Researcher: The target is a lipoyl-binding domain-containing protein from an Actinomycetes bacterium: MEEQILTPIIGSEDGQAVLSTWSIKVGDQITVGQVIATIETNKAVLDLESTKKGVVKELLVSAGSEIADLQPLVTVTVE

The starting nanobody, numbered sequentially, is: DVQLVESGGGLVQPGGSLRLSCAASESIAGIEYMAWYRQGPGEQRELVAVISSFRRTKYADSVKGRFTISRDNAKNMVYLLMSNLRPEDTAVYYCNRLDGEPWGQGTQVTVSS

This is the structural model for those sequences.
């Protein structure tokens, strides 16, 4: 079963949020609460934490990409 | 809308400590980021500290090592423990979700010079 992890609601509608780095790769096992990426905003550098447990299937954006609230970021094969 | 009531501010000497509290009217367990902000006289509101739903924290450089944000999802509370306070920490302090509205009235912290 595949599910997506979305950009949290952080007020990024004006293009001021960037997925800065990934800390995971396709094929990695991830758990709930695990930091999977860093998001840079004009207010703070935030840790993106997984809400899913499973295997990373696809990273939907490249590091350095501008991102928006609720934008899909990762596809996970959930367990 | 979630109502937020800040408290715990006051007048304190430099080097002193305060613990701010933020009571939410509804559950905060589903809110990924909770934060404290502050606004000094004639200044824009600035982010001071952020805490995730998994209790990971980030701080503004100006308060790092002196302030500690925490949250208690069961009680719908967010806290800011402030230590080694300085005159430049004087501000009205607000809690909110990240990029949230509306704002509470805030709680005044005054560090005497």
């Amino acid at each position: 079963m595949e599910e997506q992890i979305l950009t949290p609601i952080i007020g990024s509608e004006d293009g001021q949020a960037v997925l800065s780095t990934w800390s995971i790769k396709v094929g990695d096992q991830i758990t709930v609460g695990q930091v999977i990426a860093t998001i840079e905003t004009n207010k703070a550098v935030l840790d993106l934490e997984s809400t899913k447990k499973g295997v990373v299937k696809e990273l939907l954006v490249s590091a350095g990409s501008e991102i928006a609230d609720l934008q899909p970021l990762v596809t996970v094969t959930v367990e | 809308d979630v109502q937020l009531v800040e408290s715990g501010g006051g007048l304190v000497q430099p080097g002193g400590s305060l613990r701010l509290s933020c009571a939410a009217s509804e559950s905060i367990a589903g809110i990924e980021y909770m934060a404290w902000y502050r606004q000094g006289p004639g200044e824009q509101r600035e982010l001071v500290a952020v805490i995730s739903s998994f209790r990971r924290t980030k701080y503004a450089d100006s308060v790092k090592g002196r302030f500690t944000i925490s949250r208690d999802n069961a009680k719908n509370m967010v806290y800011l423990l402030m230590s080694n306070l300085r005159p430049e920490d004087t501000a009205v302090y607000y809690c909110n979700r990240l990029d949230g509205e509306p704002w509470g009235q805030g709680t005044q912290v005054t560090v005497s010079s």

Modeller: All structures and outcomes here are computed predictions, not measurements.

Researcher: I'm tempted to drop the binder mutation Y33→F. Would I miss a better binder?

Modeller: No, predicted binding declines. Y33, in CDR1, rests against target P8, I10 and L46 and hydrogen-bonds to D47's backbone. Phenylalanine lacks the hydroxyl, which may be an anchor. The variant has no reliable pose, so its contacts are unknown.

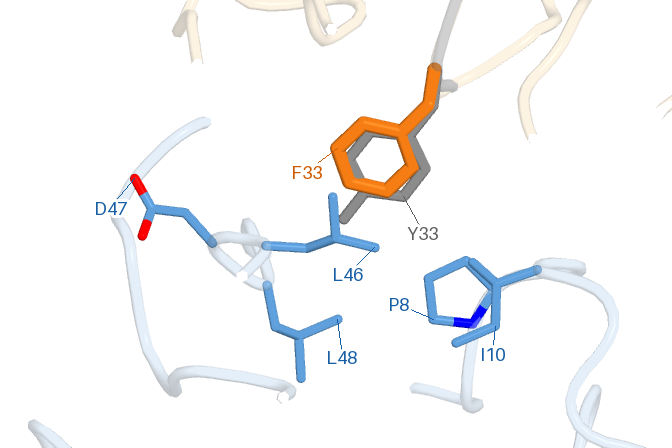
Y33→F overlaid on the earlier pose near P8, I10, L46 and D47, with the old side chain gray, the new orange and the target blue. Here and below, any dashes link polar atoms that lie close in one sampled model; only those that persist from model to model count as bonds in the text.

Researcher: Would R56→F in CDR2 be a step backward?

Modeller: Yes, modelled binding worsens. R56 lies against target V35, hydrogen-bonds to G33's backbone and forms a salt bridge with E49. Phenylalanine offers no polar group to that acidic patch, a possible reason no clear pose emerges.

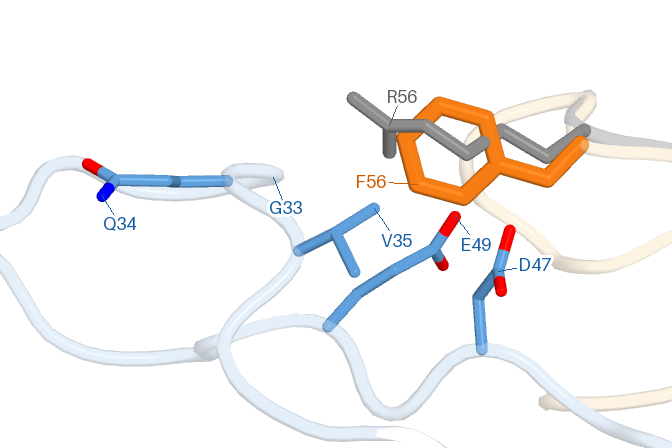
R56→F overlaid near target G33, V35 and E49.

Researcher: What happens with F54→S/D99→S?

Modeller: Predicted binding deteriorates. F54 covers target V32, G33 and E49, while D99 in CDR3 pairs with target K43. The serines give up both a ring and a charge, and either loss could unsettle the pose.

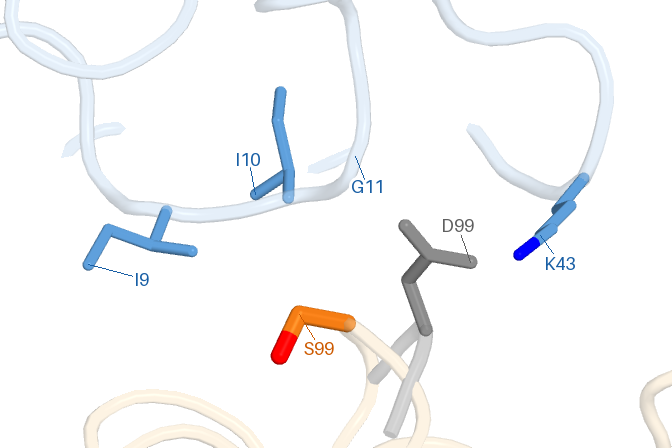
D99→S overlaid near target I10 and K43.

Researcher: Does binding rise after Y33→M?

Modeller: No, it is predicted to fall. Methionine suits hydrophobic neighbours, but probably replaces neither tyrosine's flat face nor its bond to target D47.

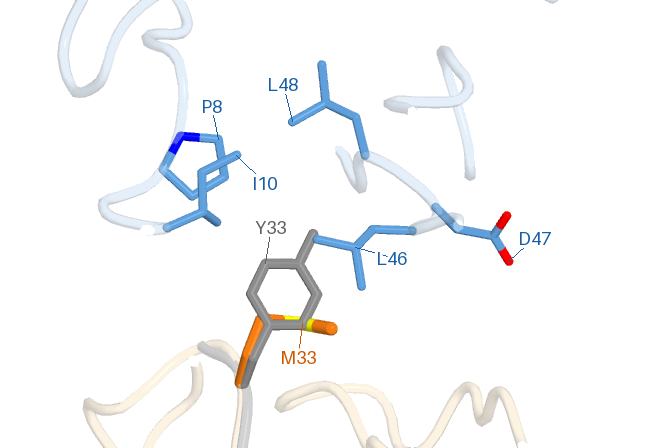
Y33→M overlaid near target P8, I10, L46 and D47.

Researcher: Predict the effect of V50→T/F54→L/R56→I on complex formation.

Modeller: It is predicted to be disfavoured. Binder V50 only grazes target A44 and L46, so losing F54's ring or R56's polar bonds seems likelier to matter, though the three can't be separated.

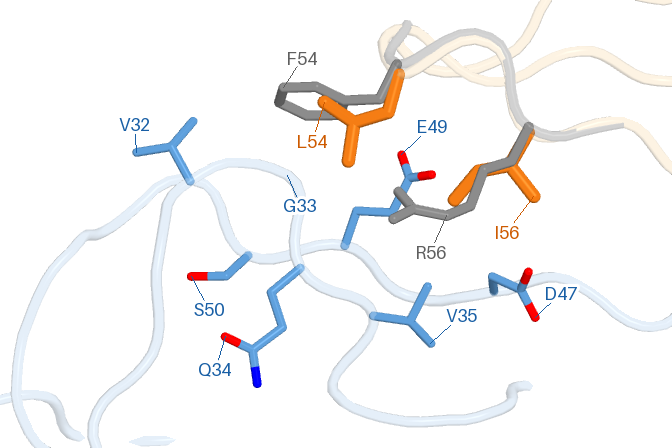
F54→L/R56→I overlaid near target V32, G33, V35 and E49.

Researcher: Would skipping Y33→W/F54→N/R56→H mean missing a better binder?

Modeller: No, expected binding declines. Tryptophan may crowd the space by target P8 and L46, asparagine offers V32 less surface, and histidine is shorter than arginine. Without a dependable pose, none can be singled out.

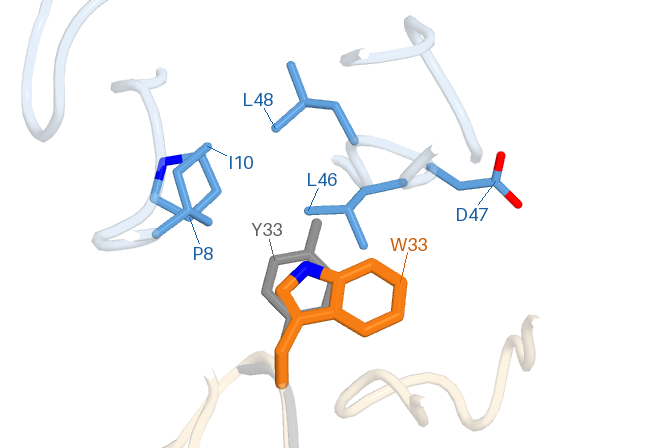
Y33→W overlaid near target P8, I10, L46 and D47.

Researcher: Would F54→D/R55→G be a setback?

Modeller: Yes, computed binding worsens. Binder R55 has no lasting target contact, but aspartate at 54 swaps a packing ring for negative charge near target E49. Repulsion is plausible, and glycine might also loosen CDR2.

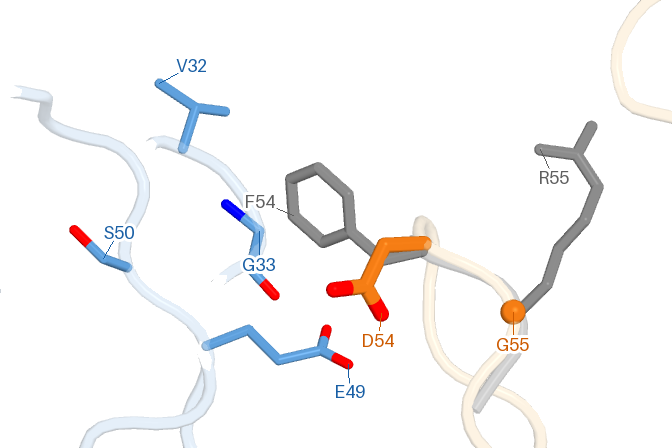
F54→D/R55→G overlaid near target V32, G33 and E49.

Researcher: What happens when the binder carries Y33→S/D99→T?

Modeller: Predicted binding deteriorates. Serine is probably too small to span target P8, I10 and L46, and threonine cannot keep the salt bridge to K43.

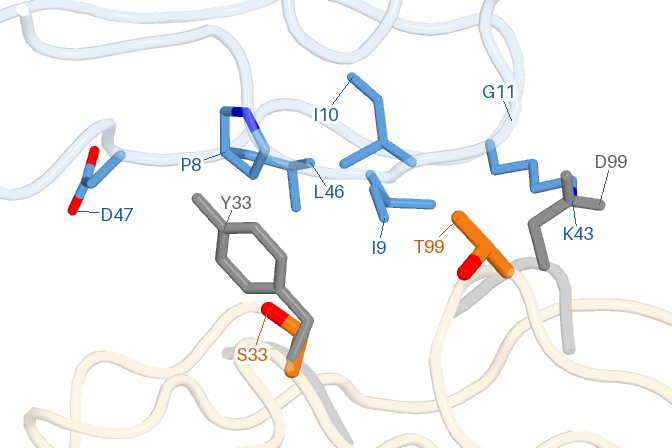
Y33→S/D99→T overlaid near target P8, I10, K43 and L46.

Researcher: Determine whether binding rises after S52→D/S53→T/R56→K.

Modeller: No, it falls in the prediction. Binder S52 hydrogen-bonds to target E49, which aspartate would likely repel. Lysine keeps R56's charge but not its bonding geometry, and S53 has no steady contact to lose.

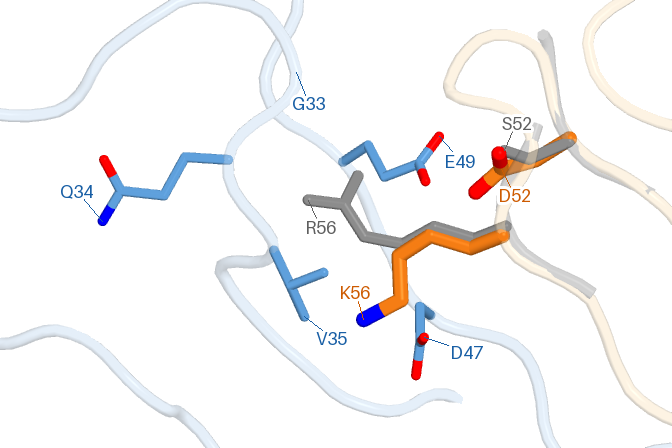
S52→D/R56→K overlaid near target G33, D47 and E49.

Researcher: How does S52→A/S53→R/D99→N affect complex formation?

Modeller: It is predicted to be disfavoured. Alanine cannot make serine's bond to target E49, asparagine removes the charge facing K43, and arginine adds bulk to CDR2. The pose is too uncertain to say which matters.

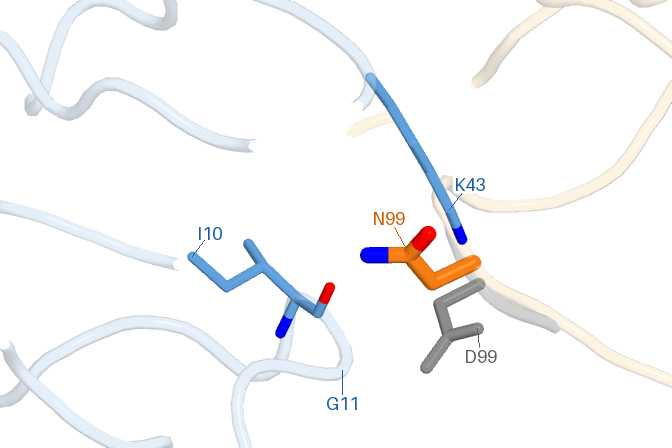
D99→N overlaid near target I10, G11 and K43.

Researcher: I'm tempted to drop Y33→R. Would I lose a better binder?

Modeller: No, modelled binding declines. Arginine can donate hydrogen bonds, but its charge probably sits poorly against target I10 and L46. The starting sequence remains the working design.

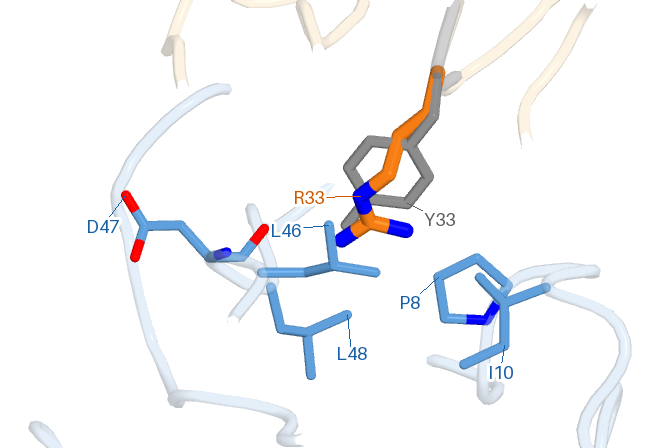
Y33→R overlaid near target P8, I10, L46 and D47.

Researcher: Would S53→N be a step backward?

Modeller: No, a predicted step forward, and it enters the working design. Where serine makes no steady contact, asparagine just brushes target E49. Binder D99 gains contact with target I9, while framework L47 loses target A44. These small shifts don't clearly explain the gain.

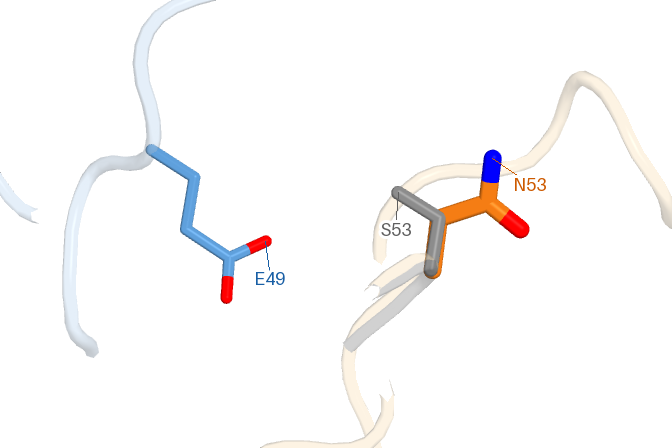
S53→N beside target E49.

Researcher: What happens on adding S52→G/R56→H/L98→F?

Modeller: Predicted binding improves, and all three carry forward. G52 gives up serine's bond to target E49. H56 loses the salt bridge and the G33 bond, but stays against V35 and hydrogen-bonds to E49 through both side chain and backbone. Binder N53 and F54 also gain backbone hydrogen bonds with E49, so glycine may let the loop settle closer.

In CDR3, F98 keeps leucine's contacts with target I10 and L46, extends to T41, K43 and A44, and adds a backbone hydrogen bond with K43. The larger ring seems to fill this patch better, but no single mutation can take the credit.

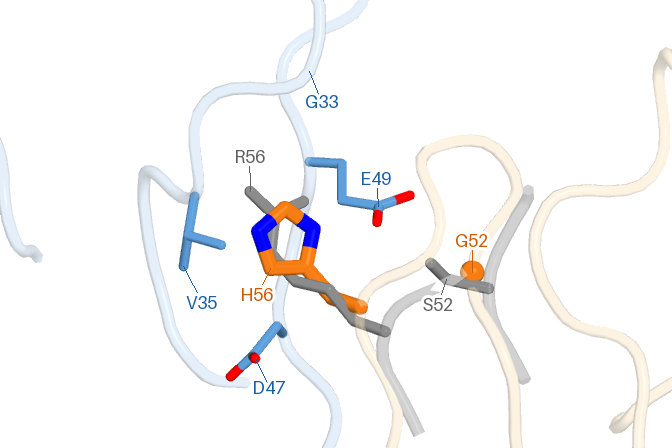
S52→G/R56→H beside target G33, V35, D47 and E49.

Researcher: Does binding rise after R55→E/D99→Y?

Modeller: Yes, it is predicted to rise, and both join the working design. R55 only skims target E49, whereas E55 makes a backbone hydrogen bond with it. D99 by now just rests on target I10. Y99 covers I10, G11 and D14 and hydrogen-bonds to D14. Tyrosine's reach may supply what the earlier small replacements lacked, though its effect isn't isolated.

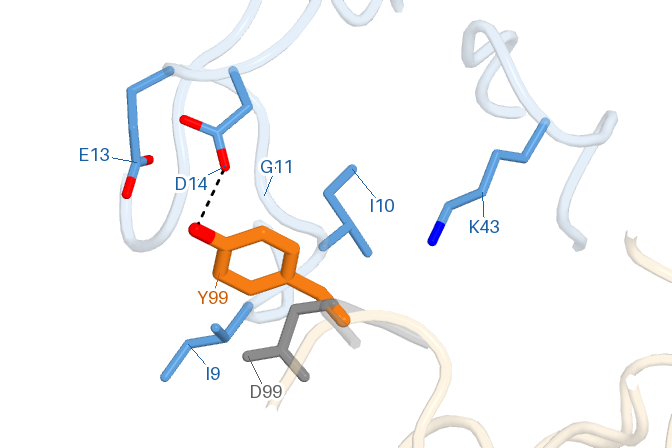
D99→Y beside target I10, G11 and D14.

Researcher: Predict the outcome of E32→R/F98→S.

Modeller: Complex formation is predicted to be strongly disfavoured, with no trustworthy pose. Binder E32 touches target P8 and sits near the like-charged E49, so arginine looks attractive on paper. But serine strips away F98's broad packing, which could outweigh any benefit. Arginine may also fit badly itself.

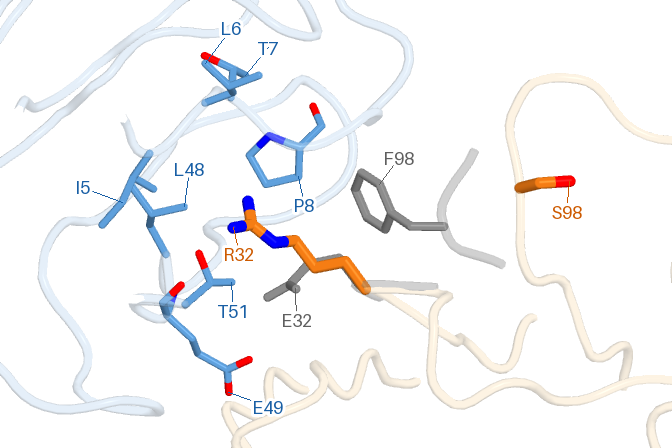
E32→R/F98→S overlaid, with target P8, L48 and E49 drawn.

Researcher: Would dropping V50→E/E55→D/F98→L cost me a better binder?

Modeller: No, predicted binding declines sharply. Binder V50 now packs against target L46, where glutamate would likely bury a charge. Aspartate shortens residue 55, and leucine probably surrenders F98's wider coverage. Leucine is compatible with the starting pose, so I suspect V50→E, without proof.

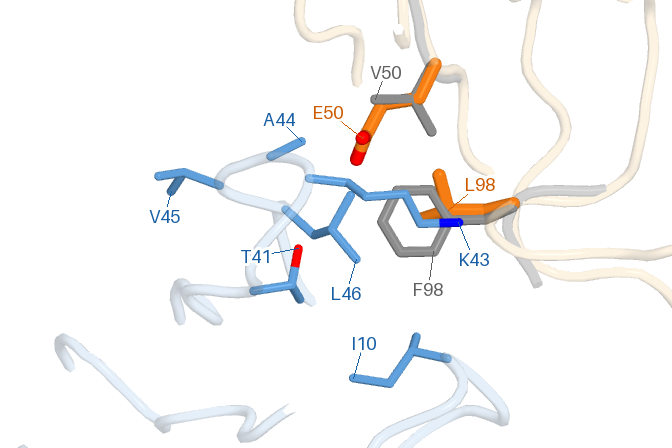
V50→E/F98→L overlaid near target I10, K43, A44 and L46.

Researcher: Which design is best overall, and what does this target want?

Modeller: The best carries S52→G/S53→N/R55→E/R56→H/L98→F/D99→Y: DVQLVESGGGLVQPGGSLRLSCAASESIAGIEYMAWYRQGPGEQRELVAVIGNFEHTKYADSVKGRFTISRDNAKNMVYLLMSNLRPEDTAVYYCNRFYGEPWGQGTQVTVSS

It is predicted to bind far better than the start, with moderate confidence in the interface.

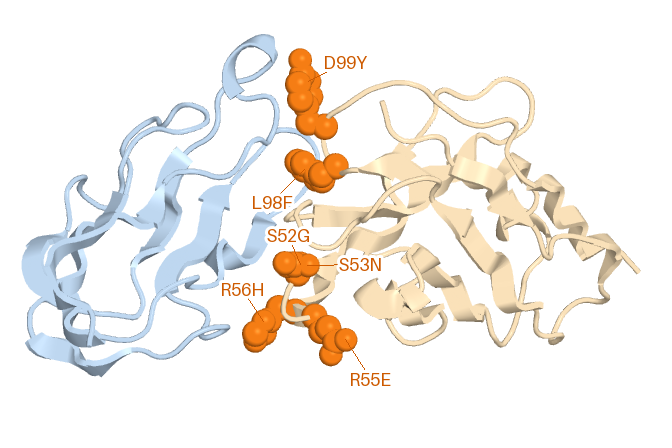
The final complex, with the target pale blue, the binder pale orange and the changed side chains as orange spheres.

Modeller: The predictions favour aromatic cover for the target's hydrophobic patch around I10 and L46. That means tyrosine at binder 33, where every replacement fares worse, with F98 and V50 alongside and Y99 reaching to target D14. Binder F54 covers target V32 and G33.

Around target E49, they favour hydrogen bonds from CDR2 residues 53 to 56, with glycine at 52 and histidine at 56. A salt bridge there appears dispensable. Binder K58 pairs with target D47, and framework Y37 and L47 meet target K43, though none of these three is varied.

The changes to avoid, mostly inferred from combined mutations, are shrinking the rings at 54 and 98, placing charge against the hydrophobic patch, putting aspartate at 52 or 54, and using a purely hydrophobic side chain at 56.